# A Minibinder for a Cytophagales Antitoxin-Like Protein

The starting design is a helical minibinder of 72 residues with no reliably predicted position on its target, an antitoxin Xre/MbcA/ParS-like toxin-binding domain-containing protein from Cytophagales.

Target sequence: MKTNQQLAPQLTGLRAKRPVQIKPNGLDARLNQLAQQLGVTLKELAPLLQLSESTLHRLRRQNALSGPTAERVELLQQAIQHGLRVYAGNEQALRDWLRYPLGELDGRTPLQTLTTIAGFTQVNDVLGRIEHGIFY

Starting binder sequence: MDEEMKKVLKRILKNVKKNPDMSPNGIETYFQVAIFLMKSVEKDPEESEEKKELIKLIQEIRDILEEKAKKQ

A model of the two together, with the target as the first chain:
């Protein structure tokens, strides 16, 4: 990949309102990657970032995140990287696990649990225990 | 499959072997990890010796977890 691939329409195809000279939208690329790794649409990503769809759409047009939203994106990215360590880099295995109800989460899935800060801590604790073999 | 998958599976195997008091939630969670990793390995259509090794590691992990579940 030696040419303008980060400018390629594939990364901005969902937002291809500027067809000829598509410059990289750093936020669009980041959010699309996050959604892809979680196995959700951008619509479904909004509640994971504690945003309405309209607010997420506006932030994408502005190519900017507020401090709290940027922190939320970073927390989700950390959880994904933690989960990929558990699943040996297999994104589909991680996506499947994210959708499996766990007793440790009172029957909720990890994905459902990741909608809150307290839930983020719970999911990371589960992943840490899996990685290090610590169960009581 | 690659060396990273083998390293992860060997770490999990060691962890399940050395934990005599694994909780029911822990047993279930590791079962799900093993199930999803097996699906990933089985998707590879190439029947290599590495694939066979990975399957054996996953099966051994599942066998140990089944033993722990029976003692619950």
């Amino acid at each position: 990949m030696k040419t303008n691939q980060q400018l390629a329409p594939q990364l901005t195809g969902l937002r291809a309102k500027r067809p000829v000279q598509i410059k990289p939208n750093g936020l669009d690329a980041r959010l699309n990657q996050l959604a892809q790794q979680l196995g959700v649409t951008l619509k479904e990503l909004a509640p994971l970032l504690q945003l309405s769809e309209s607010t997420l759409h506006r932030l994408r047009r502005q190519n900017a995140l507020s401090g709290p939203t940027a922190e939320r994106v970073e927390l989700l990215q950390q959880a994904i990287q933690h989960g990929l360590r558990v699943y040996a880099g297999n994104e589909q295995a991680l996506r499947d696990w994210l959708r499996y109800p766990l007793g440790e989460l009172d029957g909720r899935t990890p994905l459902q649990t990741l909608t809150t800060i307290a839930g983020f801590t719970q999911v990371n604790d589960v992943l840490g225990r899996i990685e290090h073999g610590i169960f009581y | 499959m690659d060396e990273e998958m083998k390293k992860v599976l060997k770490r999990i195997l060691k962890n399940v072997k050395k934990n005599p008091d694994m909780s029911p939630n822990g047993i279930e969670t590791y079962f799900q990890v093993a199930i999803f990793l097996m699906k990933s390995v089985e998707k590879d259509p190439e029947e290599s010796e590495e694939k066979k090794e990975l399957i054996k590691l996953i099966q051994e992990i599942r066998d140990i977890l089944e033993e722990k579940a029976k003692k619950q």

Every structure and every statement about binding here is computed, not measured. Each candidate makes replacements in the best binder so far, called the parent, and is compared with it.

## Helix 2 and its surroundings

The first candidate carries V33->L and L37->E, which reduce predicted binding. One enlarges a hydrophobic side chain on helix 2 and the other makes one acidic. Like the parent, it has no dependable pose, so contacts cannot explain the difference.

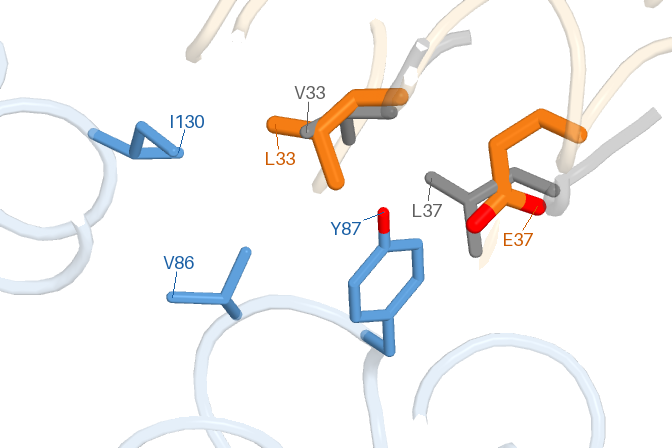
V33->L and L37->E near target V86, Y87 and I130, with old side chains gray, new ones orange and target residues blue. Here and below, any dashes link polar atoms that lie close in one sampled model; the text counts only contacts that most of the models share.

Per the model, E4->I, N19->G and S40->D together lower affinity. They remove a charge from helix 1, make a loop more flexible and add a charge to helix 2. The binder's placement stays uncertain.

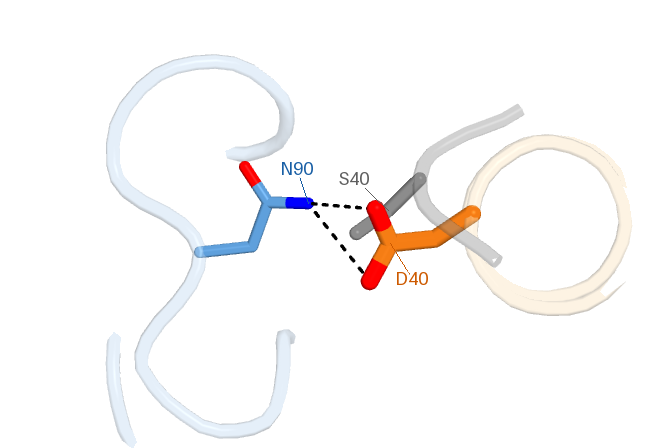
S40->D beside target N90.

E28->D, Y30->H, F36->Y and K43->R loosen the predicted hold. These fairly conservative helix 2 replacements preserve both charges and both rings, and yield no defined interface.

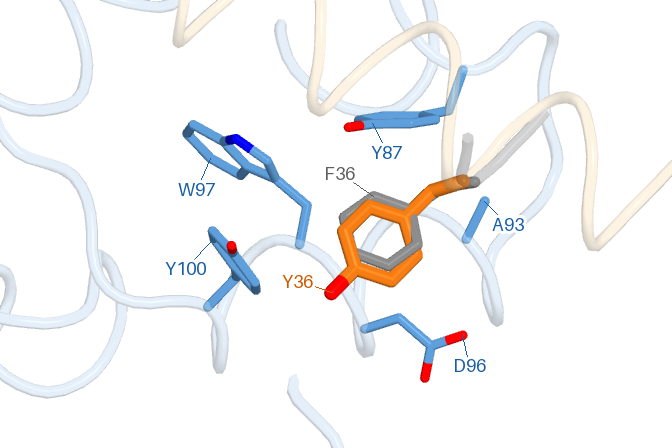
F36->Y with target Y87, A93, D96, W97 and Y100.

N15->F, T29->D and F36->P are predicted to weaken binding. Proline lacks the backbone NH that a helix needs and may disturb helix 2, though without a trustworthy pose this is conjecture.

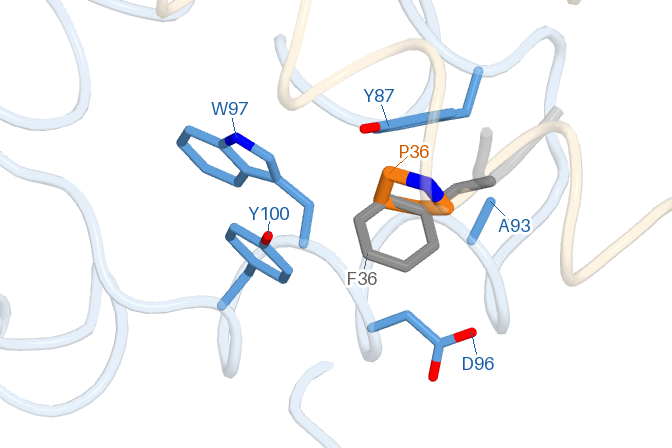
F36->P with target Y87, A93, D96, W97 and Y100.

For V8->F, S23->I, Q32->W and S40->N, the computed verdict is a loss. Adding hydrophobic bulk to helix 1, the loop and helix 2 does not settle the binder on the target.

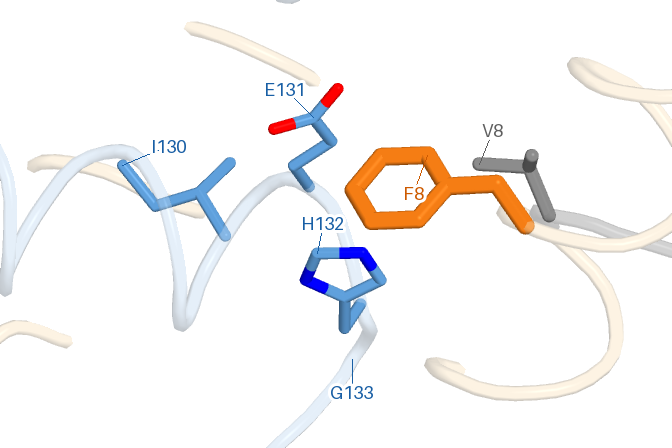
V8->F near target I130, E131, H132 and G133, with the old binder laid onto the new pose.

The candidate with N15->Y, E28->L, Y30->P and F36->Y is modelled as the weaker binder. It too puts a proline into helix 2 and offers no reliable contacts to interpret. The starting design remains the parent.

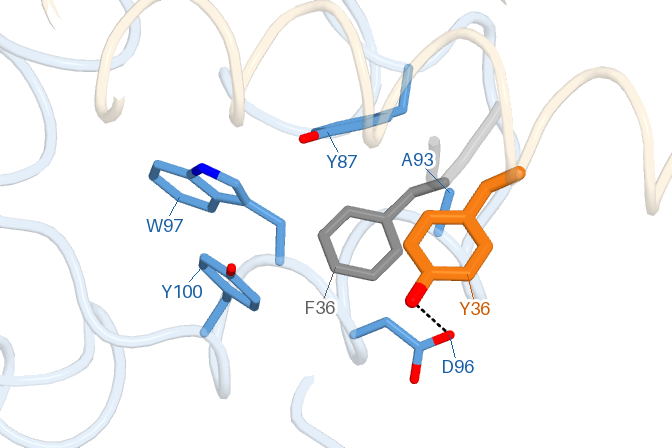
F36->Y among target Y87, A93, D96, W97 and Y100.

In this binder, G26->R, Y30->F and F36->M greatly boost predicted binding. A defined pose appears, with all three helix 2 residues facing the target. R26 forms a salt bridge with target E104 and lies against F135 and R129, despite sharing the latter's charge. F30, lacking the tyrosine hydroxyl, meets target I130 and F135. M36 rests on target Y87, D96 and W97, where a flexible chain may fit between aromatic groups better than a rigid ring. No single replacement can take the credit, and all three pass into the new parent.

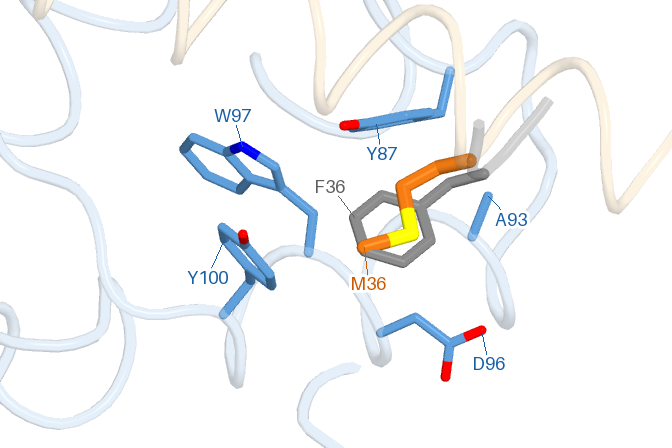
F36->M against target Y87, A93, D96, W97 and Y100.

Per the model, E4->R, Q32->A, V33->W and L37->M sharply raise affinity. Binder V33 touched target Y87 and I130. W33 keeps both, reaches V86, and hydrogen bonds to the V86 backbone and, through a backbone contact, to Y87. Tryptophan plausibly suits this spot because it combines a broad nonpolar face with a ring NH donor.

A32 gives up the glutamine's hydrogen bond to target Y100 but still lies against it. R4 and M37 keep their predecessors' partners, target A88 and Y87 respectively, and binder K39 gains a salt bridge with target D96. All four replacements are carried forward, their separate shares unknown.

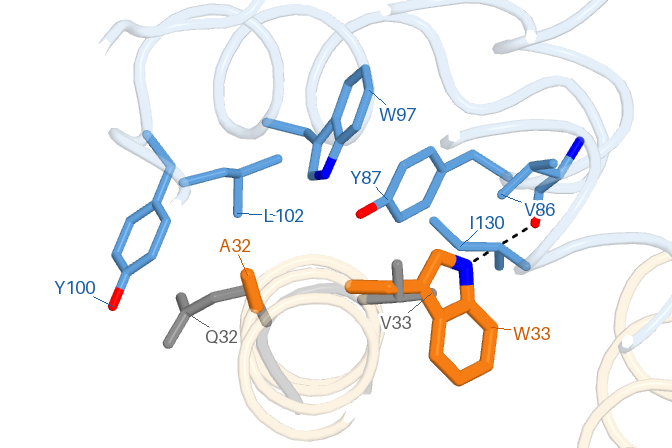
V33->W and Q32->A with target V86, Y87, W97, Y100, L102 and I130.

## The edge at target G103 and E104

D21->K and E28->L leave the predicted hold looser. Binder position 21, in a loop, makes no lasting contact in either form. E28 hydrogen bonds to the backbone of target G103, which a leucine side chain cannot do, and L28 loses touch with the target. That bond is the likelier cause, and the parent stands.

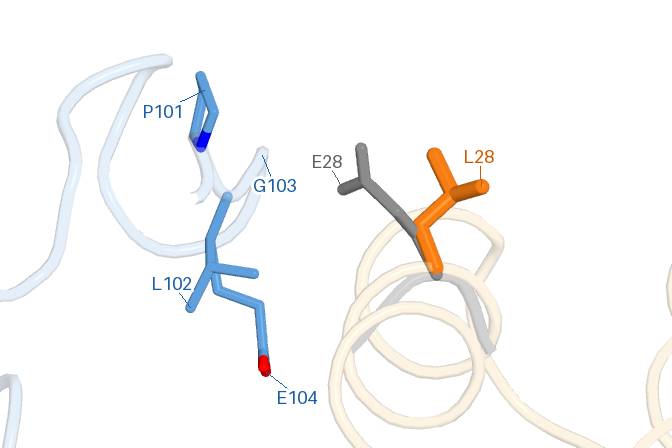
E28->L beside target P101, L102, G103 and E104.

R26->P and F30->R are predicted to weaken binding greatly. P26 still touches target E104, but the salt bridge, the contact with R129 and a hydrogen bond to the Y136 backbone all disappear. R30 abandons target I130, a nonpolar partner poorly suited to a charge. Binder N15 and N25 also lose interactions, with target E131 and G103 respectively. Either replacement could be responsible, and neither is kept.

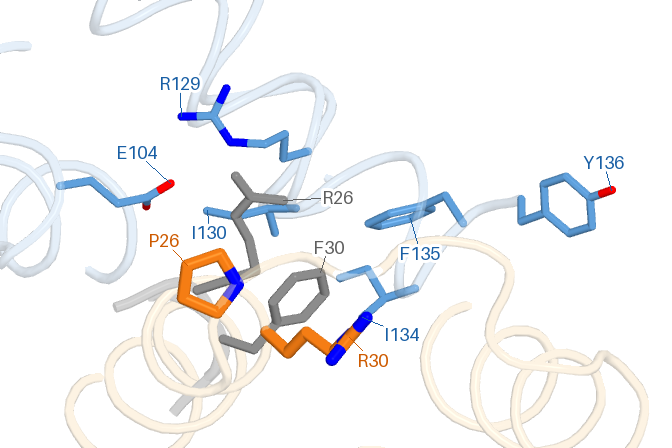
R26->P and F30->R with target E104, R129, I130, I134, F135 and Y136.

## Helix 1 and the surface around target A88

For M1->S, M5->Q and K18->E, the computed verdict is neutral. Binder positions 1 and 18 have no persistent target contact before or after, and Q5 rests on target A88 as methionine did. W33 loses its backbone hydrogen bond to target Y87 at no evident net cost. The parent is unchanged.

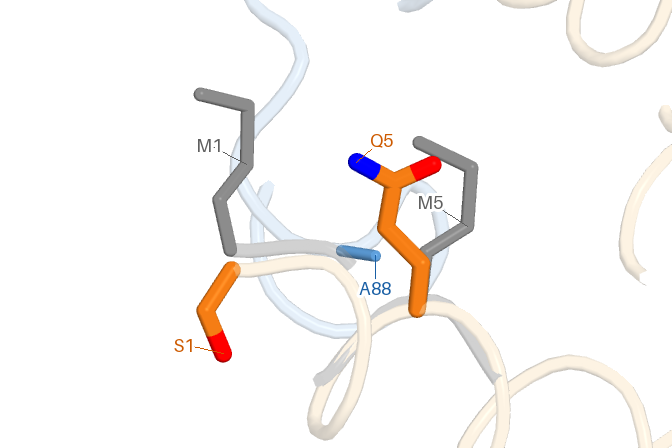
M5->Q and M1->S, shown with target A88.

The candidate with V8->F and W33->F is the weaker binder in the prediction. F33 still covers target V86, Y87 and I130, but both hydrogen bonds of W33 are gone. The bulkier F8 leaves target A88 for V86, I130 and E131. Binder N15, V16 and M22 gain contact with target F135, while R4 loses A88 and both R11 and N15 lose polar links to target E131. New packing apparently fails to repay the lost interactions, and the candidate is dropped.

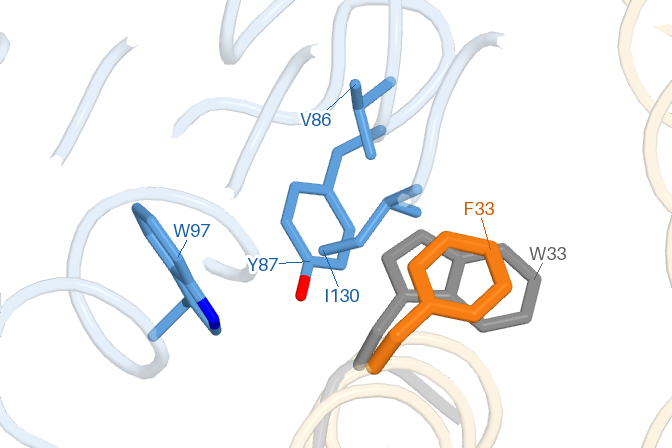
W33->F with target V86, Y87, W97 and I130.

In this binder, M5->Q and I12->V boost predicted binding. Position 5 stays on target A88. I12 grazed target V86 and I130, and the smaller V12 grazes only I130. These contacts do not explain the gain. Since M5->Q was earlier part of a neutral set, I12->V may matter more, but it is not tested alone. Both enter the parent.

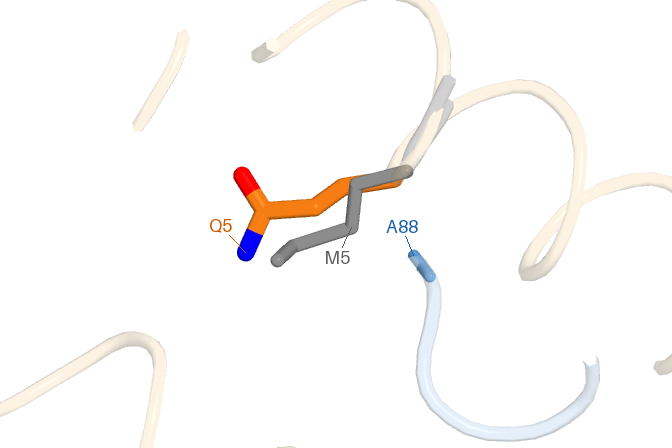
M5->Q next to target A88.

## The target's C-terminal stretch and the helix 2 face

Per the model, N15->F and K18->E lower affinity steeply. The amide of binder N15 hydrogen bonds to the backbone of target I130 and E131. Phenylalanine cannot, and retains only the contact with G133. E18 loses the lysine's faint touch on target F135. Binder V8, R11 and V12 now meet target I134, but N25 leaves G103 and R26 loses its salt bridge with E104, so the disturbance reaches helix 2. The parent stays.

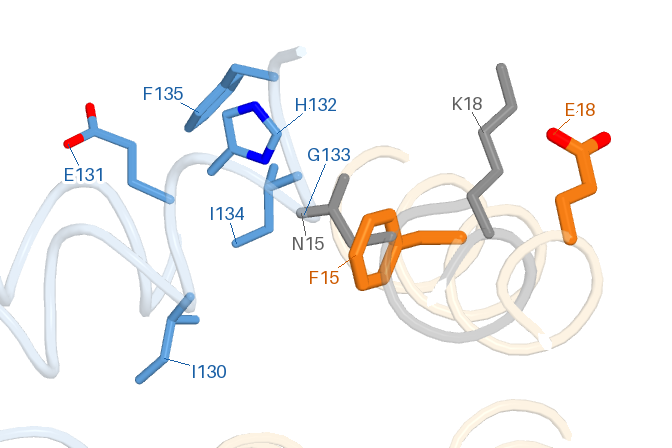
N15->F and K18->E along target I130, E131, H132, G133, I134 and F135.

R11->Q, M36->L, K39->R and S40->P leave the predicted hold much looser. The pose shifts, and binder R4 and V8 come away from target A88. Q11 brushes target G133 and Y136 instead of E131. The branched L36 keeps target Y87, D96 and W97 but misses Y100, while R39 preserves the salt bridge with D96. P40 forfeits the serine's hydrogen bond to target N90 and may distort helix 2. The proline is a reasonable but unproven suspect, and none of the four is kept.

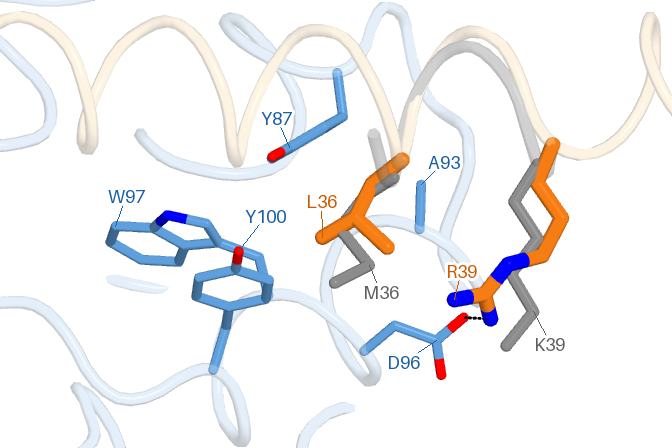
M36->L and K39->R with target Y87, A93, D96, W97 and Y100.

N15->F and A32->G are predicted to weaken binding severely, and are discarded. G32 only skims target Y87 and Y100, whereas alanine sat against Y100, and glycine also tends to destabilize helices. F15 again loses the hydrogen bonds to target I130 and E131, with the same drift of helix 1 toward I134 and the same losses at G103 and E104. This repetition points to N15->F as the common cause.

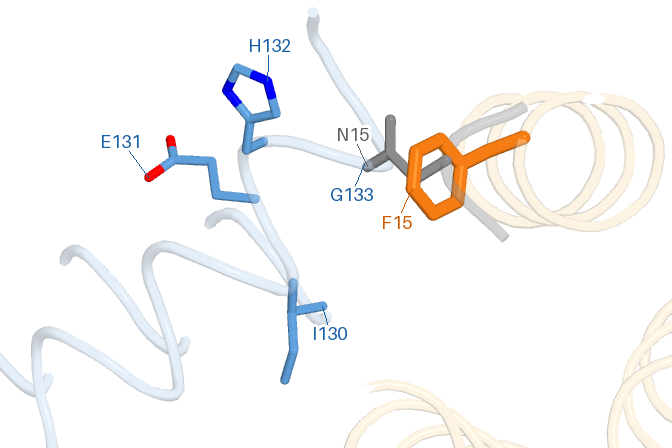
N15->F beside target I130, E131, H132 and G133.

For K18->E and K68->Q, the computed verdict is neutral, and the parent is retained. E18 gives up the light contact with target F135, position 68 on helix 3 stays clear of the target, and binder N15 gains a hydrogen bond to the backbone of target R129. Tolerance of E18 here further implicates F15 in their earlier pairing.

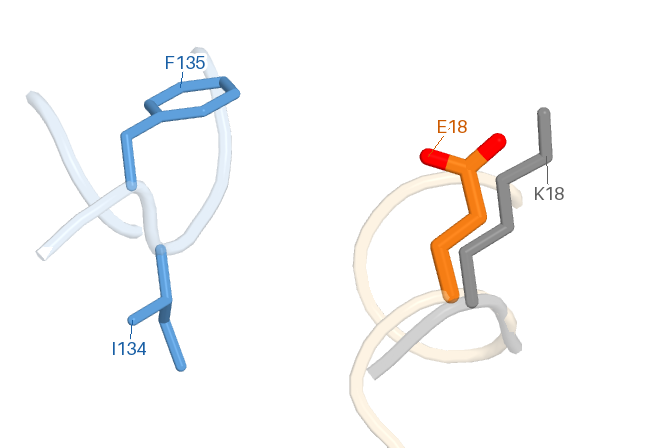
K18->E near target I134 and F135.

## The rim at target A88 and G103

The candidate with R4->V, Q5->M and E28->D is modelled as the weaker binder and is set aside. V4 and M5 both touch target A88, but valine cannot reproduce the arginine's hydrogen bond to its backbone. The shorter D28 still bonds to target G103, while binder W33 loses its backbone bond to target Y87. The missing hydrogen bonds may explain the decline, though the W33 bond also vanished in a neutral candidate.

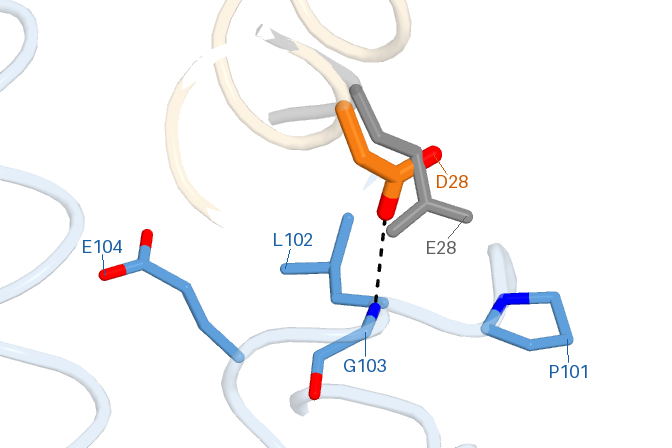
E28->D beside target P101, L102, G103 and E104.

## What the target wants from a binder

The best design carries E4->R, M5->Q, I12->V, G26->R, Y30->F, Q32->A, V33->W, F36->M and L37->M. It is predicted to bind far better than the start, through a confidently modelled interface.

Final binder sequence: MDERQKKVLKRVLKNVKKNPDMSPNRIETFFAWAIMMMKSVEKDPEESEEKKELIKLIQEIRDILEEKAKKQ

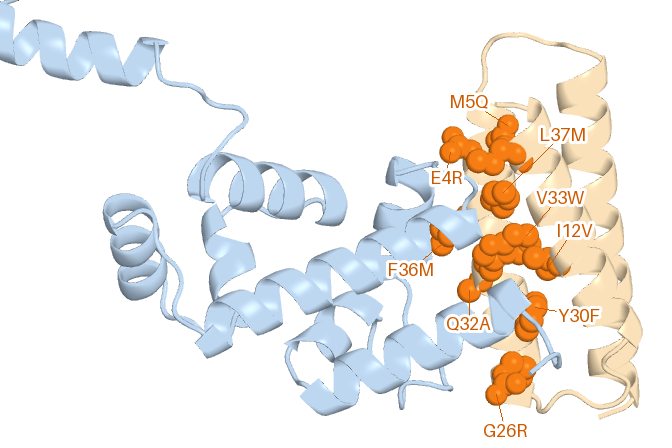
The whole final complex, with the target pale blue, the binder pale orange and side chains that differ from the start as orange spheres.

The predictions favor a nonpolar face on binder helix 2, set against target V86, Y87, W97, Y100 and I130. It uses phenylalanine at 30, a small alanine at 32, tryptophan with its hydrogen bonding at 33, and flexible methionines at 36 and 37.

Around this face they favor polar side chains with specific partners. Binder R26 and T29 engage target E104, E28 bonds to the G103 backbone, K39 pairs with D96, and S40 bonds to N90. On helix 1, binder R4, Q5 and V8 gather at target A88, and N15 supplies an amide for the backbone of target I130 and E131. Binder positions 1, 18 and 68 appear tolerant.

Because replacements come in groups, these preferences are inferences. The predictions argue against proline in helix 2, a charge at 30, aromatic bulk at 8 and, most consistently, at 15, and nonpolar replacements that surrender hydrogen bonds to the target's backbone.